# Mutations in a minibinder against an archaeal ubiquitin-like domain

A binder at this site had to cover nonpolar side chains on a β-sheet while also accommodating loops rich in arginine and glycine. The target was a ubiquitin-like domain-containing protein from a Nitrososphaeria archaeon, possibly a single domain of it, and the binder was an 88-residue helical miniprotein.

Target sequence: MGCPWFLVLSTELRVVVVPLVGRPRRIVVETDPRAPVSSLKEAVCRLLNLPVESFRLAFRGRVLSDSASLEEEGVREGESYYLFPGVVGG

Starting design: SRERRRNRRILRQIIRIFRIVLQARRWFLEEPLSEEEKREYFRIFEFMRRLMANLAREANSPFFRRLYRLFEELLEEIIEEVEEALNQ

In silico complex, binder last:
Amino acid sequence: MGCPWFLVLSTELRVVVVPLVGRPRRIVVETDPRAPVSSLKEAVCRLLNLPVESFRLAFRGRVLSDSASLEEEGVREGESYYLFPGVVGG
Amino acid sequence: SRERRRNRRILRQIIRIFRIVLQARRWFLEEPLSEEEKREYFRIFEFMRRLMANLAREANSPFFRRLYRLFEELLEEIIEEVEEALNQ
Repeated sequence: MGCPWFLVLSTELRVVVVPLVGRPRRIVVETDPRAPVSSLKEAVCRLLNLPVESFRLAFRGRVLSDSASLEEEGVREGESYYLFPGVVGG
Repeated sequence: SRERRRNRRILRQIIRIFRIVLQARRWFLEEPLSEEEKREYFRIFEFMRRLMANLAREANSPFFRRLYRLFEELLEEIIEEVEEALNQ
């Protein structure tokens, strides 16, 4: 089994994403701190077979900007980020 | 109207979040959990409280503020349950 998705996502940053759909579970994603937040969201949504447009990532109640890089949003190794259904009206 | 469509979407999201909270509480109460897992549930419920508050504020109506207050009372009860479990 190994970690073939790790090989595809081989980067410098390992983050924990906790999806708030279904049973809570911790998903470790290896990614690049210069990548956009949307790429992390897309990786997790693809893994879970979820529609990426319907979800947002957040940390401690702050919704992360999809277009910002992970390092710009202050994403750090070892912290937990929440993937939740996003319905922020305009 | 655009405002009415937005408010319906926000209401649907509030209901969805409420269902998620109730299901998570059920799992918290029924499953054997480690201390780390209990702390994760605490963070999840605190996050859900903040998310709901943000949705109610965005809708900016007395109806949604009242709905949030009822939900907040439930979440406070749930968060206290988790805190008690962490302290044994």

All structures and effects described here came from computational prediction, not from measurement. At each step, a script mutated the best design so far, the incumbent, and the variant was compared with it.

## Step 1: Ile20Leu/Glu31Asp

Binder Ile20, in helix 1, lay against target Leu20 and Pro85, while Glu31, in the following loop, formed a salt bridge with target Arg23. With Ile20Leu/Glu31Asp, predicted binding was greatly improved, and the variant became the incumbent. The new leucine touched only Pro85, and Asp31 kept the salt bridge. Binder Arg50 now sat near target Arg60. These contacts did not explain the gain, and neither mutation could be credited alone.

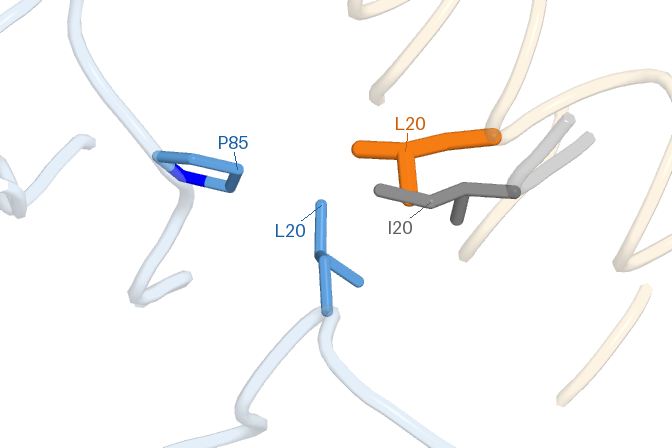
Ile20Leu with target Leu20 and Pro85; in close-ups, the old side chain is gray, the new one orange and target residues blue. The close-ups each come from a single predicted structure, whose polar contacts are dashed; the description keeps to bonds found in a majority of the models.

## Step 2: Arg50Glu

Arg50Glu reversed the charge of a helix 2 residue that rested against target Arg60. Predicted binding was stronger, and the mutation was carried forward. Glu50 still touched Arg60, as binder Phe47 now did too. No salt bridge appeared, so relief of repulsion between the two arginines was the likeliest benefit.

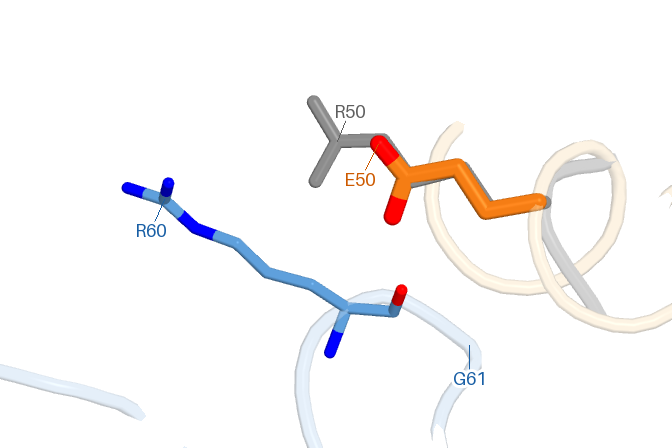
Arg50Glu with target Arg60 and Gly61.

## Step 3: Leu20Gln

Leu20Gln put a polar amide where the binder's leucine met target Pro85. The variant came out behind in the prediction and was discarded. Gln20 hydrogen-bonded to the backbone of target Leu20 but left Pro85, and binder Gln13 lost its backbone bond to Pro85. The new bond apparently did not repay these losses.

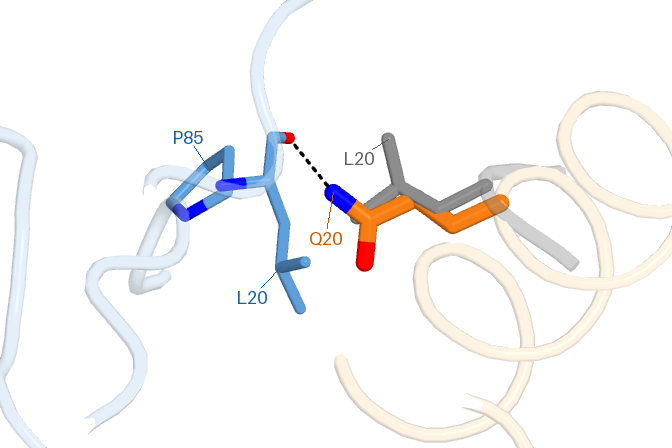
Leu20Gln with target Leu20 and Pro85.

## Step 4: Tyr41Phe/Glu50Asp

In helix 2, Tyr41 leaned on target Pro24 and Glu50 on target Arg60. Tyr41Phe/Glu50Asp greatly reduced predicted binding, so the incumbent stayed. Phe41 still met Pro24, but Asp50 had no lasting contact, and binder Gln13 lost both its backbone hydrogen bonds. Aspartate may have been too short to reach Arg60, although the missing tyrosine hydroxyl could also have mattered.

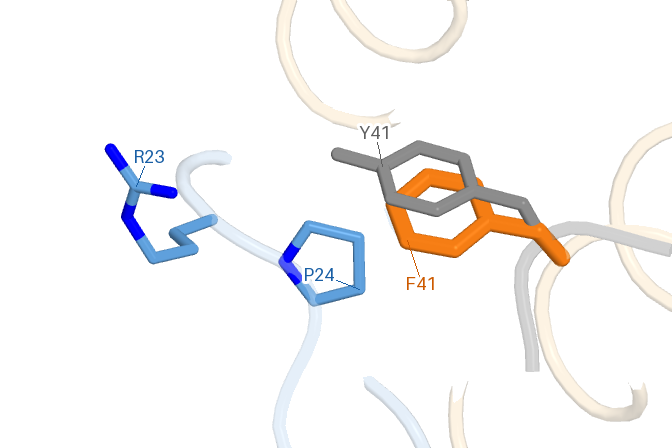
Tyr41Phe with target Arg23 and Pro24.

## Step 5: Glu40Lys/Ile44Leu

Also in helix 2, Glu40 formed a salt bridge with target Arg26, and Ile44 covered target Leu20 and Pro24. Predicted binding was much weaker with Glu40Lys/Ile44Leu, which was dropped. Lys40 placed a positive charge against Arg26, while Leu44 traded both former partners for target Tyr82. Repulsion, altered packing or both could have been responsible.

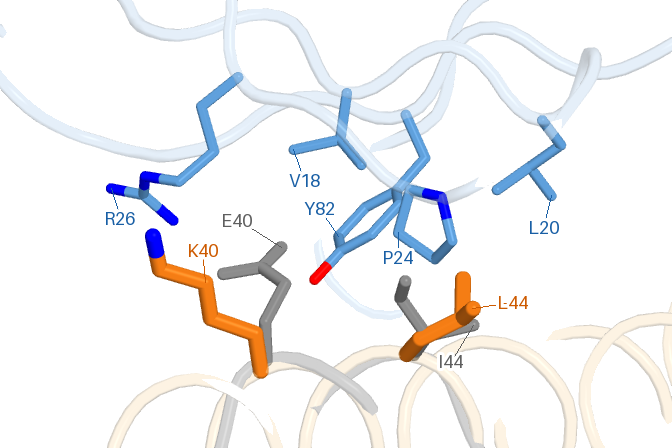
Glu40Lys/Ile44Leu with target Val18, Leu20, Pro24, Arg26 and Tyr82.

## Step 6: Gln13Leu

Gln13, in helix 1, hydrogen-bonded to the backbone of target Pro85 and Val87 and lay along Gly86 and Val87. Gln13Leu was predicted to be deleterious and was not kept. Leu13 retained only the Val87 contact. A leucine side chain cannot form hydrogen bonds, which probably made it a poorer partner for this exposed backbone.

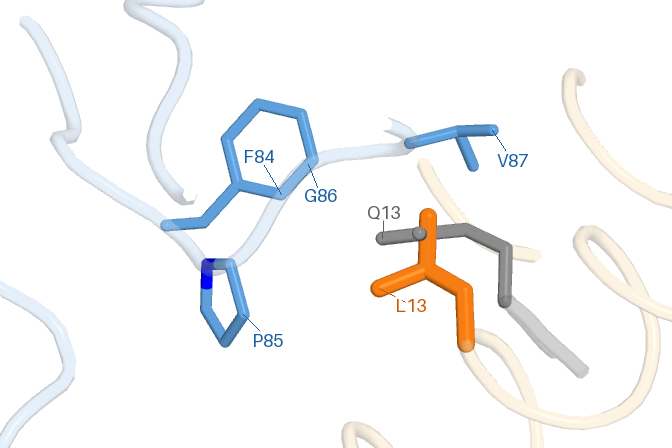
Gln13Leu with target Phe84, Pro85, Gly86 and Val87.

## Step 7: Ile44Phe

Ile44Phe introduced an aromatic ring where the binder's isoleucine met target Leu20 and Pro24. The variant fell far behind in the prediction and was rejected. Its binding mode was too uncertain for contacts to be assigned. The ring may have been too bulky for this space, but that remained conjecture.

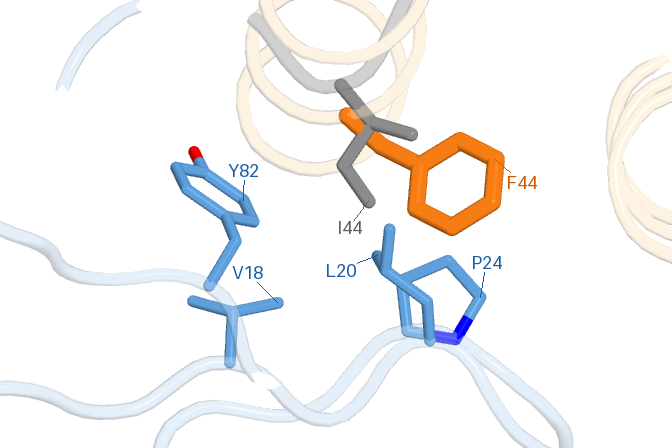
Ile44Phe with target Val18, Leu20, Pro24 and Tyr82.

## Step 8: Asp31Tyr

Asp31Tyr replaced the loop carboxylate that paired with target Arg23. Predicted binding was sharply reduced, and Asp31 was retained. The complex could not be modelled with confidence. Loss of the salt bridge was a plausible cause, since both glutamate and aspartate had formed it, although tyrosine's bulk could have contributed.

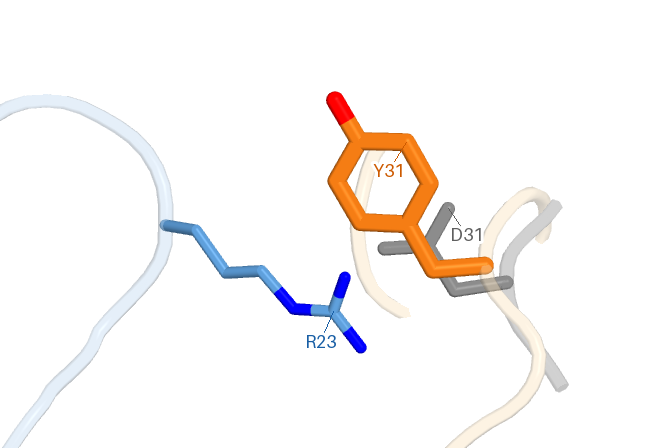
Asp31Tyr with target Arg23.

## Step 9: Trp27Arg

Trp27, late in helix 1, rested on target Gly22 and Arg23. Trp27Arg weakened predicted binding and was set aside. Arg27 touched only Gly22, and binder Phe47 lost target Phe84, although binder Glu37 gained a salt bridge with Arg23. A broad, neutral ring probably suited this positively charged loop better than another cation.

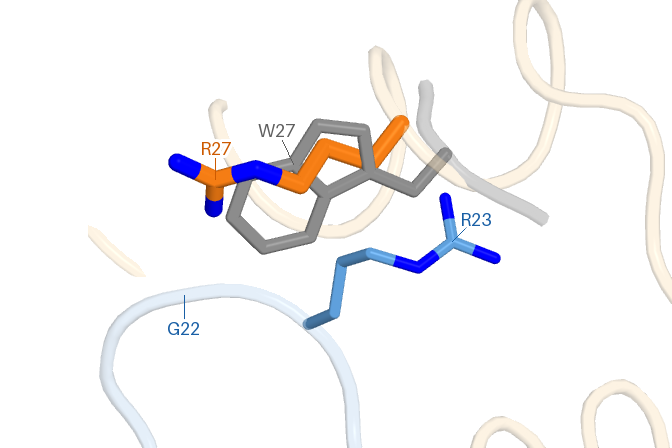
Trp27Arg with target Gly22 and Arg23.

## Step 10: Leu20Pro/Glu40Arg

Leu20Pro/Glu40Arg altered the binder residues that touched target Pro85 and paired with target Arg26, respectively. The combination was predicted to be strongly deleterious, and the incumbent stood. Pro20 only grazed target Leu20, and Arg40 scarcely reached Arg26. Proline may have distorted helix 1, and arginine could not preserve the salt bridge, but the two effects were not separable.

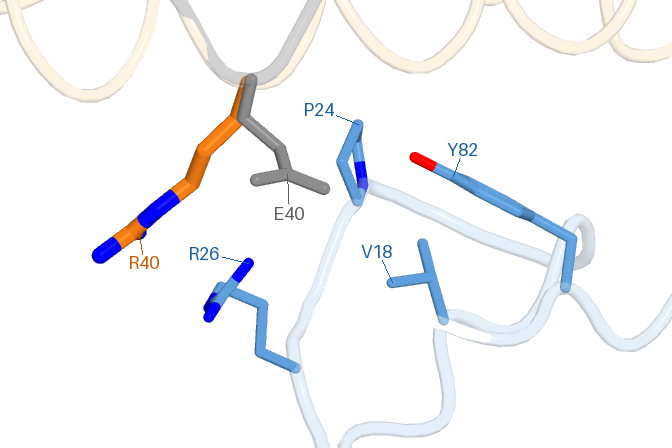
Glu40Arg with target Val18, Pro24, Arg26 and Tyr82.

## Step 11: Asn54Ile

Asn54, in helix 2, hydrogen-bonded to the backbone of target Gly61. With Asn54Ile, predicted binding was reduced, so the asparagine stayed. Ile54 touched Gly61 without the bond, and binder Gln13 also lost its backbone bonds. As at position 13, an amide seemed to serve exposed backbone better than a hydrocarbon did.

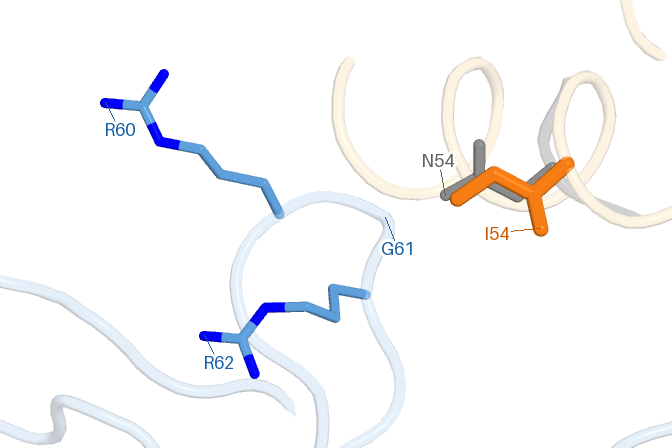
Asn54Ile with target Arg60, Gly61 and Arg62.

## Step 12: Arg9Met

Arg9, early in helix 1, lay against target Val87. Arg9Met left predicted binding essentially unchanged and was not adopted. Met9 made no persistent contact, but binder Leu55 reached Val87, and Gln13 moved its hydrogen bonding to target Gly86. The target's tail appeared able to settle in more than one way, perhaps making the Arg9 contact dispensable.

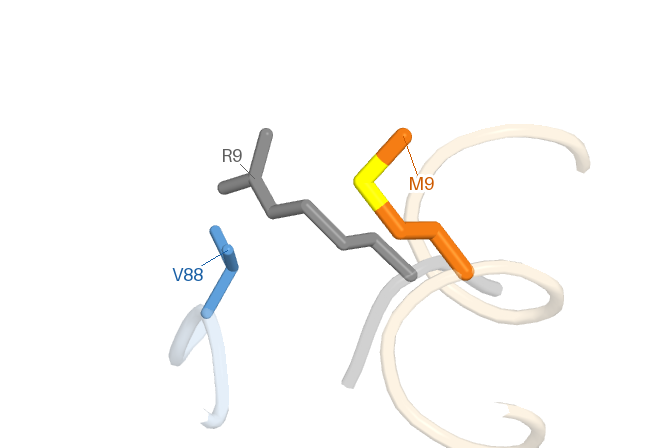
Arg9Met with target Val88, the old binder superimposed on the new pose.

## Step 13: Arg43Lys

Arg43Lys preserved the positive charge of a helix 2 residue that sat close to target Arg26. The variant came out behind in the prediction and was not taken further. Lys43 merely brushed target Tyr82, and binder Leu51 lost target Gly61. Moving a charge away from Arg26 might have been expected to help, so the contacts offered no clear explanation.

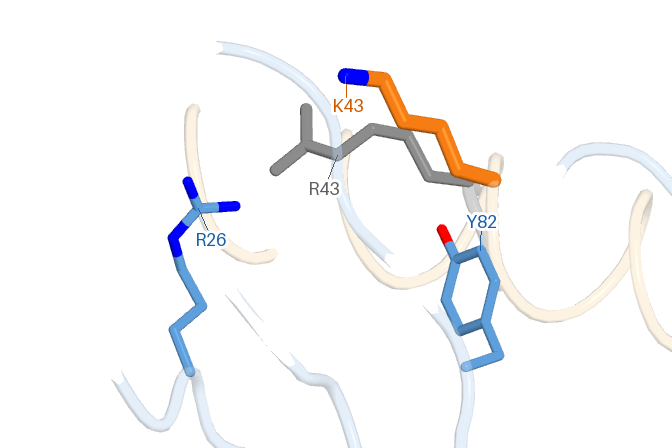
Arg43Lys with target Arg26 and Tyr82.

## Step 14: Ala24His

Ala24His enlarged a helix 1 residue that had no consistent contact with the target. Predicted binding was improved, and this variant became the incumbent. His24 lay against target Leu20 and Pro24, while binder Leu20 gained contact with target Leu20 and binder Ile44 with target Val18. The ring probably filled space that alanine had left empty.

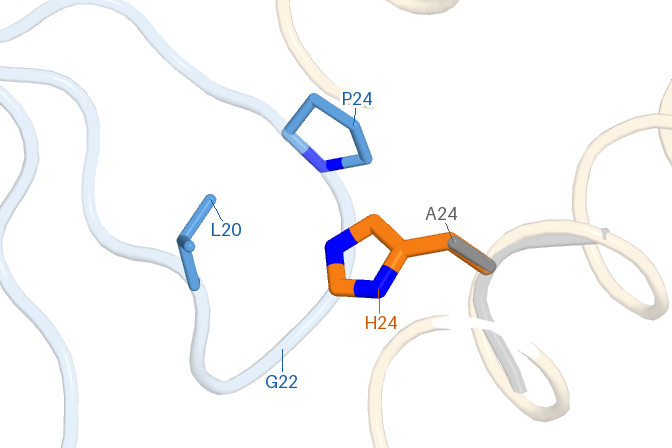
Ala24His with target Leu20, Gly22 and Pro24.

## Step 15: Arg12Lys/Leu20Phe

In helix 1, Arg12 skimmed target Val87 and Val88, and the binder's Leu20 touched target Leu20 and Pro85. Arg12Lys/Leu20Phe made predicted binding much weaker and was discarded. Lys12 had no stable partner. Phe20 kept target Leu20 but lost Pro85, while binder Arg16 lost Pro85 and His24 lost target Leu20. These changes suggested crowding by the ring, although neither mutation was tested alone.

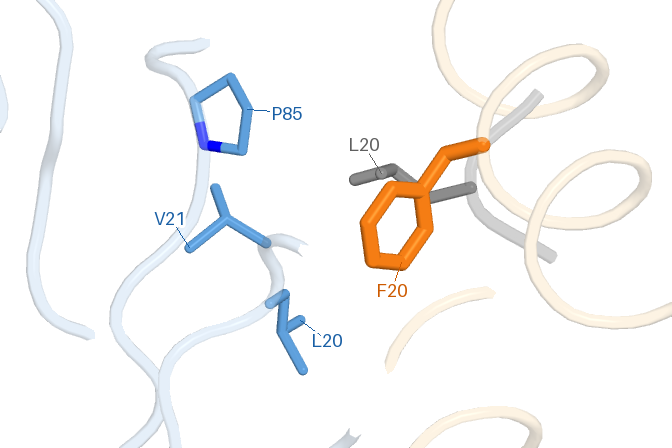
Leu20Phe with target Leu20, Val21 and Pro85.

## Step 16: Arg43Pro/Phe47His

Binder Arg43 neighbored target Arg26, while Phe47, one helical turn away, contacted target Leu20, Ala58, Arg60, Gly61, Tyr82 and Phe84. Arg43Pro/Phe47His was predicted to be highly deleterious and was rejected. His47 kept only Arg60 and Tyr82, Pro43 hardly touched Tyr82, and binder Glu40 lost its salt bridge. A smaller, polar ring in a largely nonpolar patch and a proline within helix 2 were both plausible causes.

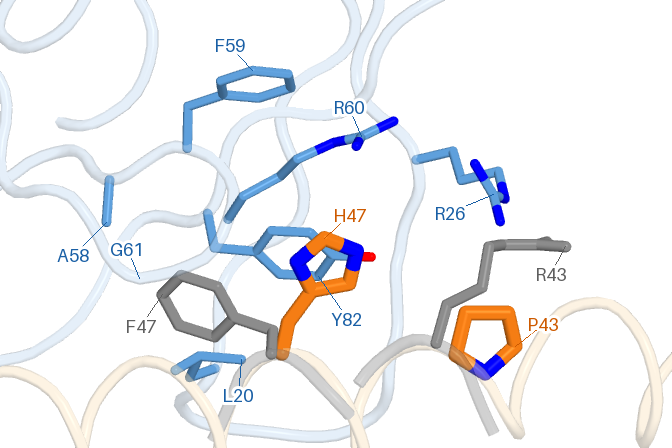
Arg43Pro/Phe47His with target Leu20, Arg26, Ala58, Phe59, Arg60, Gly61 and Tyr82.

## Step 17: Arg12His

Arg12His changed the binder residue that lightly touched target Val87 and Val88. It was predicted to be neutral, and the incumbent was kept. His12 formed no regular contact, suggesting that this peripheral position contributed little. That also made Leu20Phe the likelier cause of the loss in step 15.

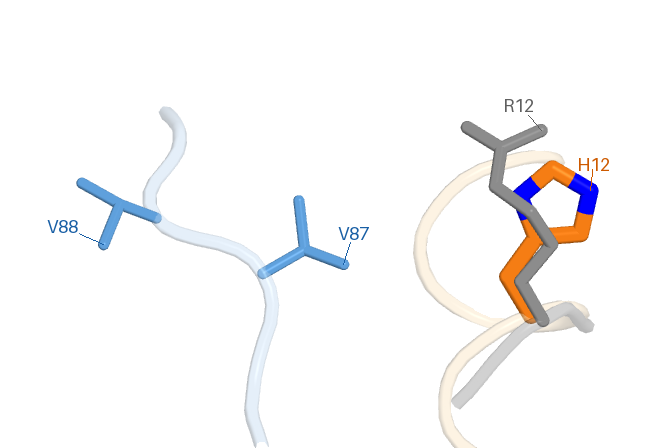
Arg12His with target Val87 and Val88.

## The final design

The best design arose at step 14 and carried Ile20Leu/Ala24His/Glu31Asp/Arg50Glu. Its interface was modelled with confidence, and its predicted binding was much stronger than that of the starting design.

Final design: SRERRRNRRILRQIIRIFRLVLQHRRWFLEDPLSEEEKREYFRIFEFMRELMANLAREANSPFFRRLYRLFEELLEEIIEEVEEALNQ

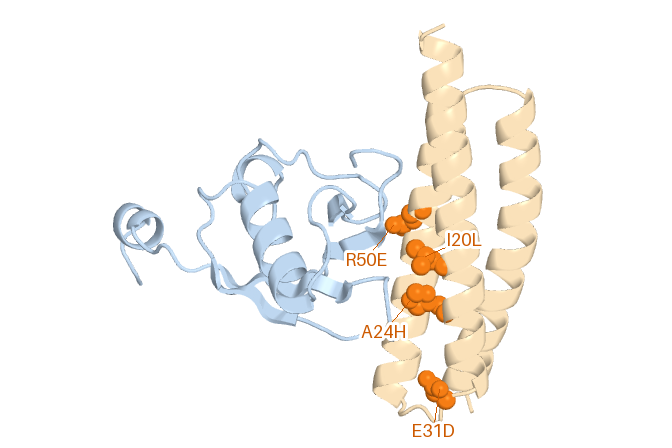
The whole final complex, with the target pale blue, the binder pale orange and side chains differing from the start shown as orange spheres.

## What the predictions favored at this site

At the center, the predictions favored closely fitted, mostly nonpolar side chains. Binder Phe47 spanned the patch around target Leu20, Ala58, Tyr82 and Phe84, flanked by Ile44 and Leu51. Binder Leu20 bridged target Leu20 and Pro85, and His24 and Tyr41 covered target Pro24. Added bulk helped at position 24, which had lacked a partner, but phenylalanine fared badly at 44 and, in a double mutant, at 20.

Around the rim, the predictions favored acidic residues facing the target's arginines: binder Asp31 at Arg23, Glu40 at Arg26 and Glu50 at Arg60. They also favored binder Trp27 over target Gly22 and Arg23, and the amides of binder Gln13 and Asn54 against exposed loop backbone. Binder positions 9 and 12 tolerated the single mutations tried.

Changes to avoid included nonpolar replacements for those amides, glutamine at binder position 20, tyrosine at 31 and positive charge at 27 or 50. Positive charge at 40, histidine at 47 and prolines within the helices also looked unfavorable, though only double mutants tested them. Charge alone was an incomplete guide, since arginine at binder position 43, despite lying near target Arg26, was predicted to serve better than lysine.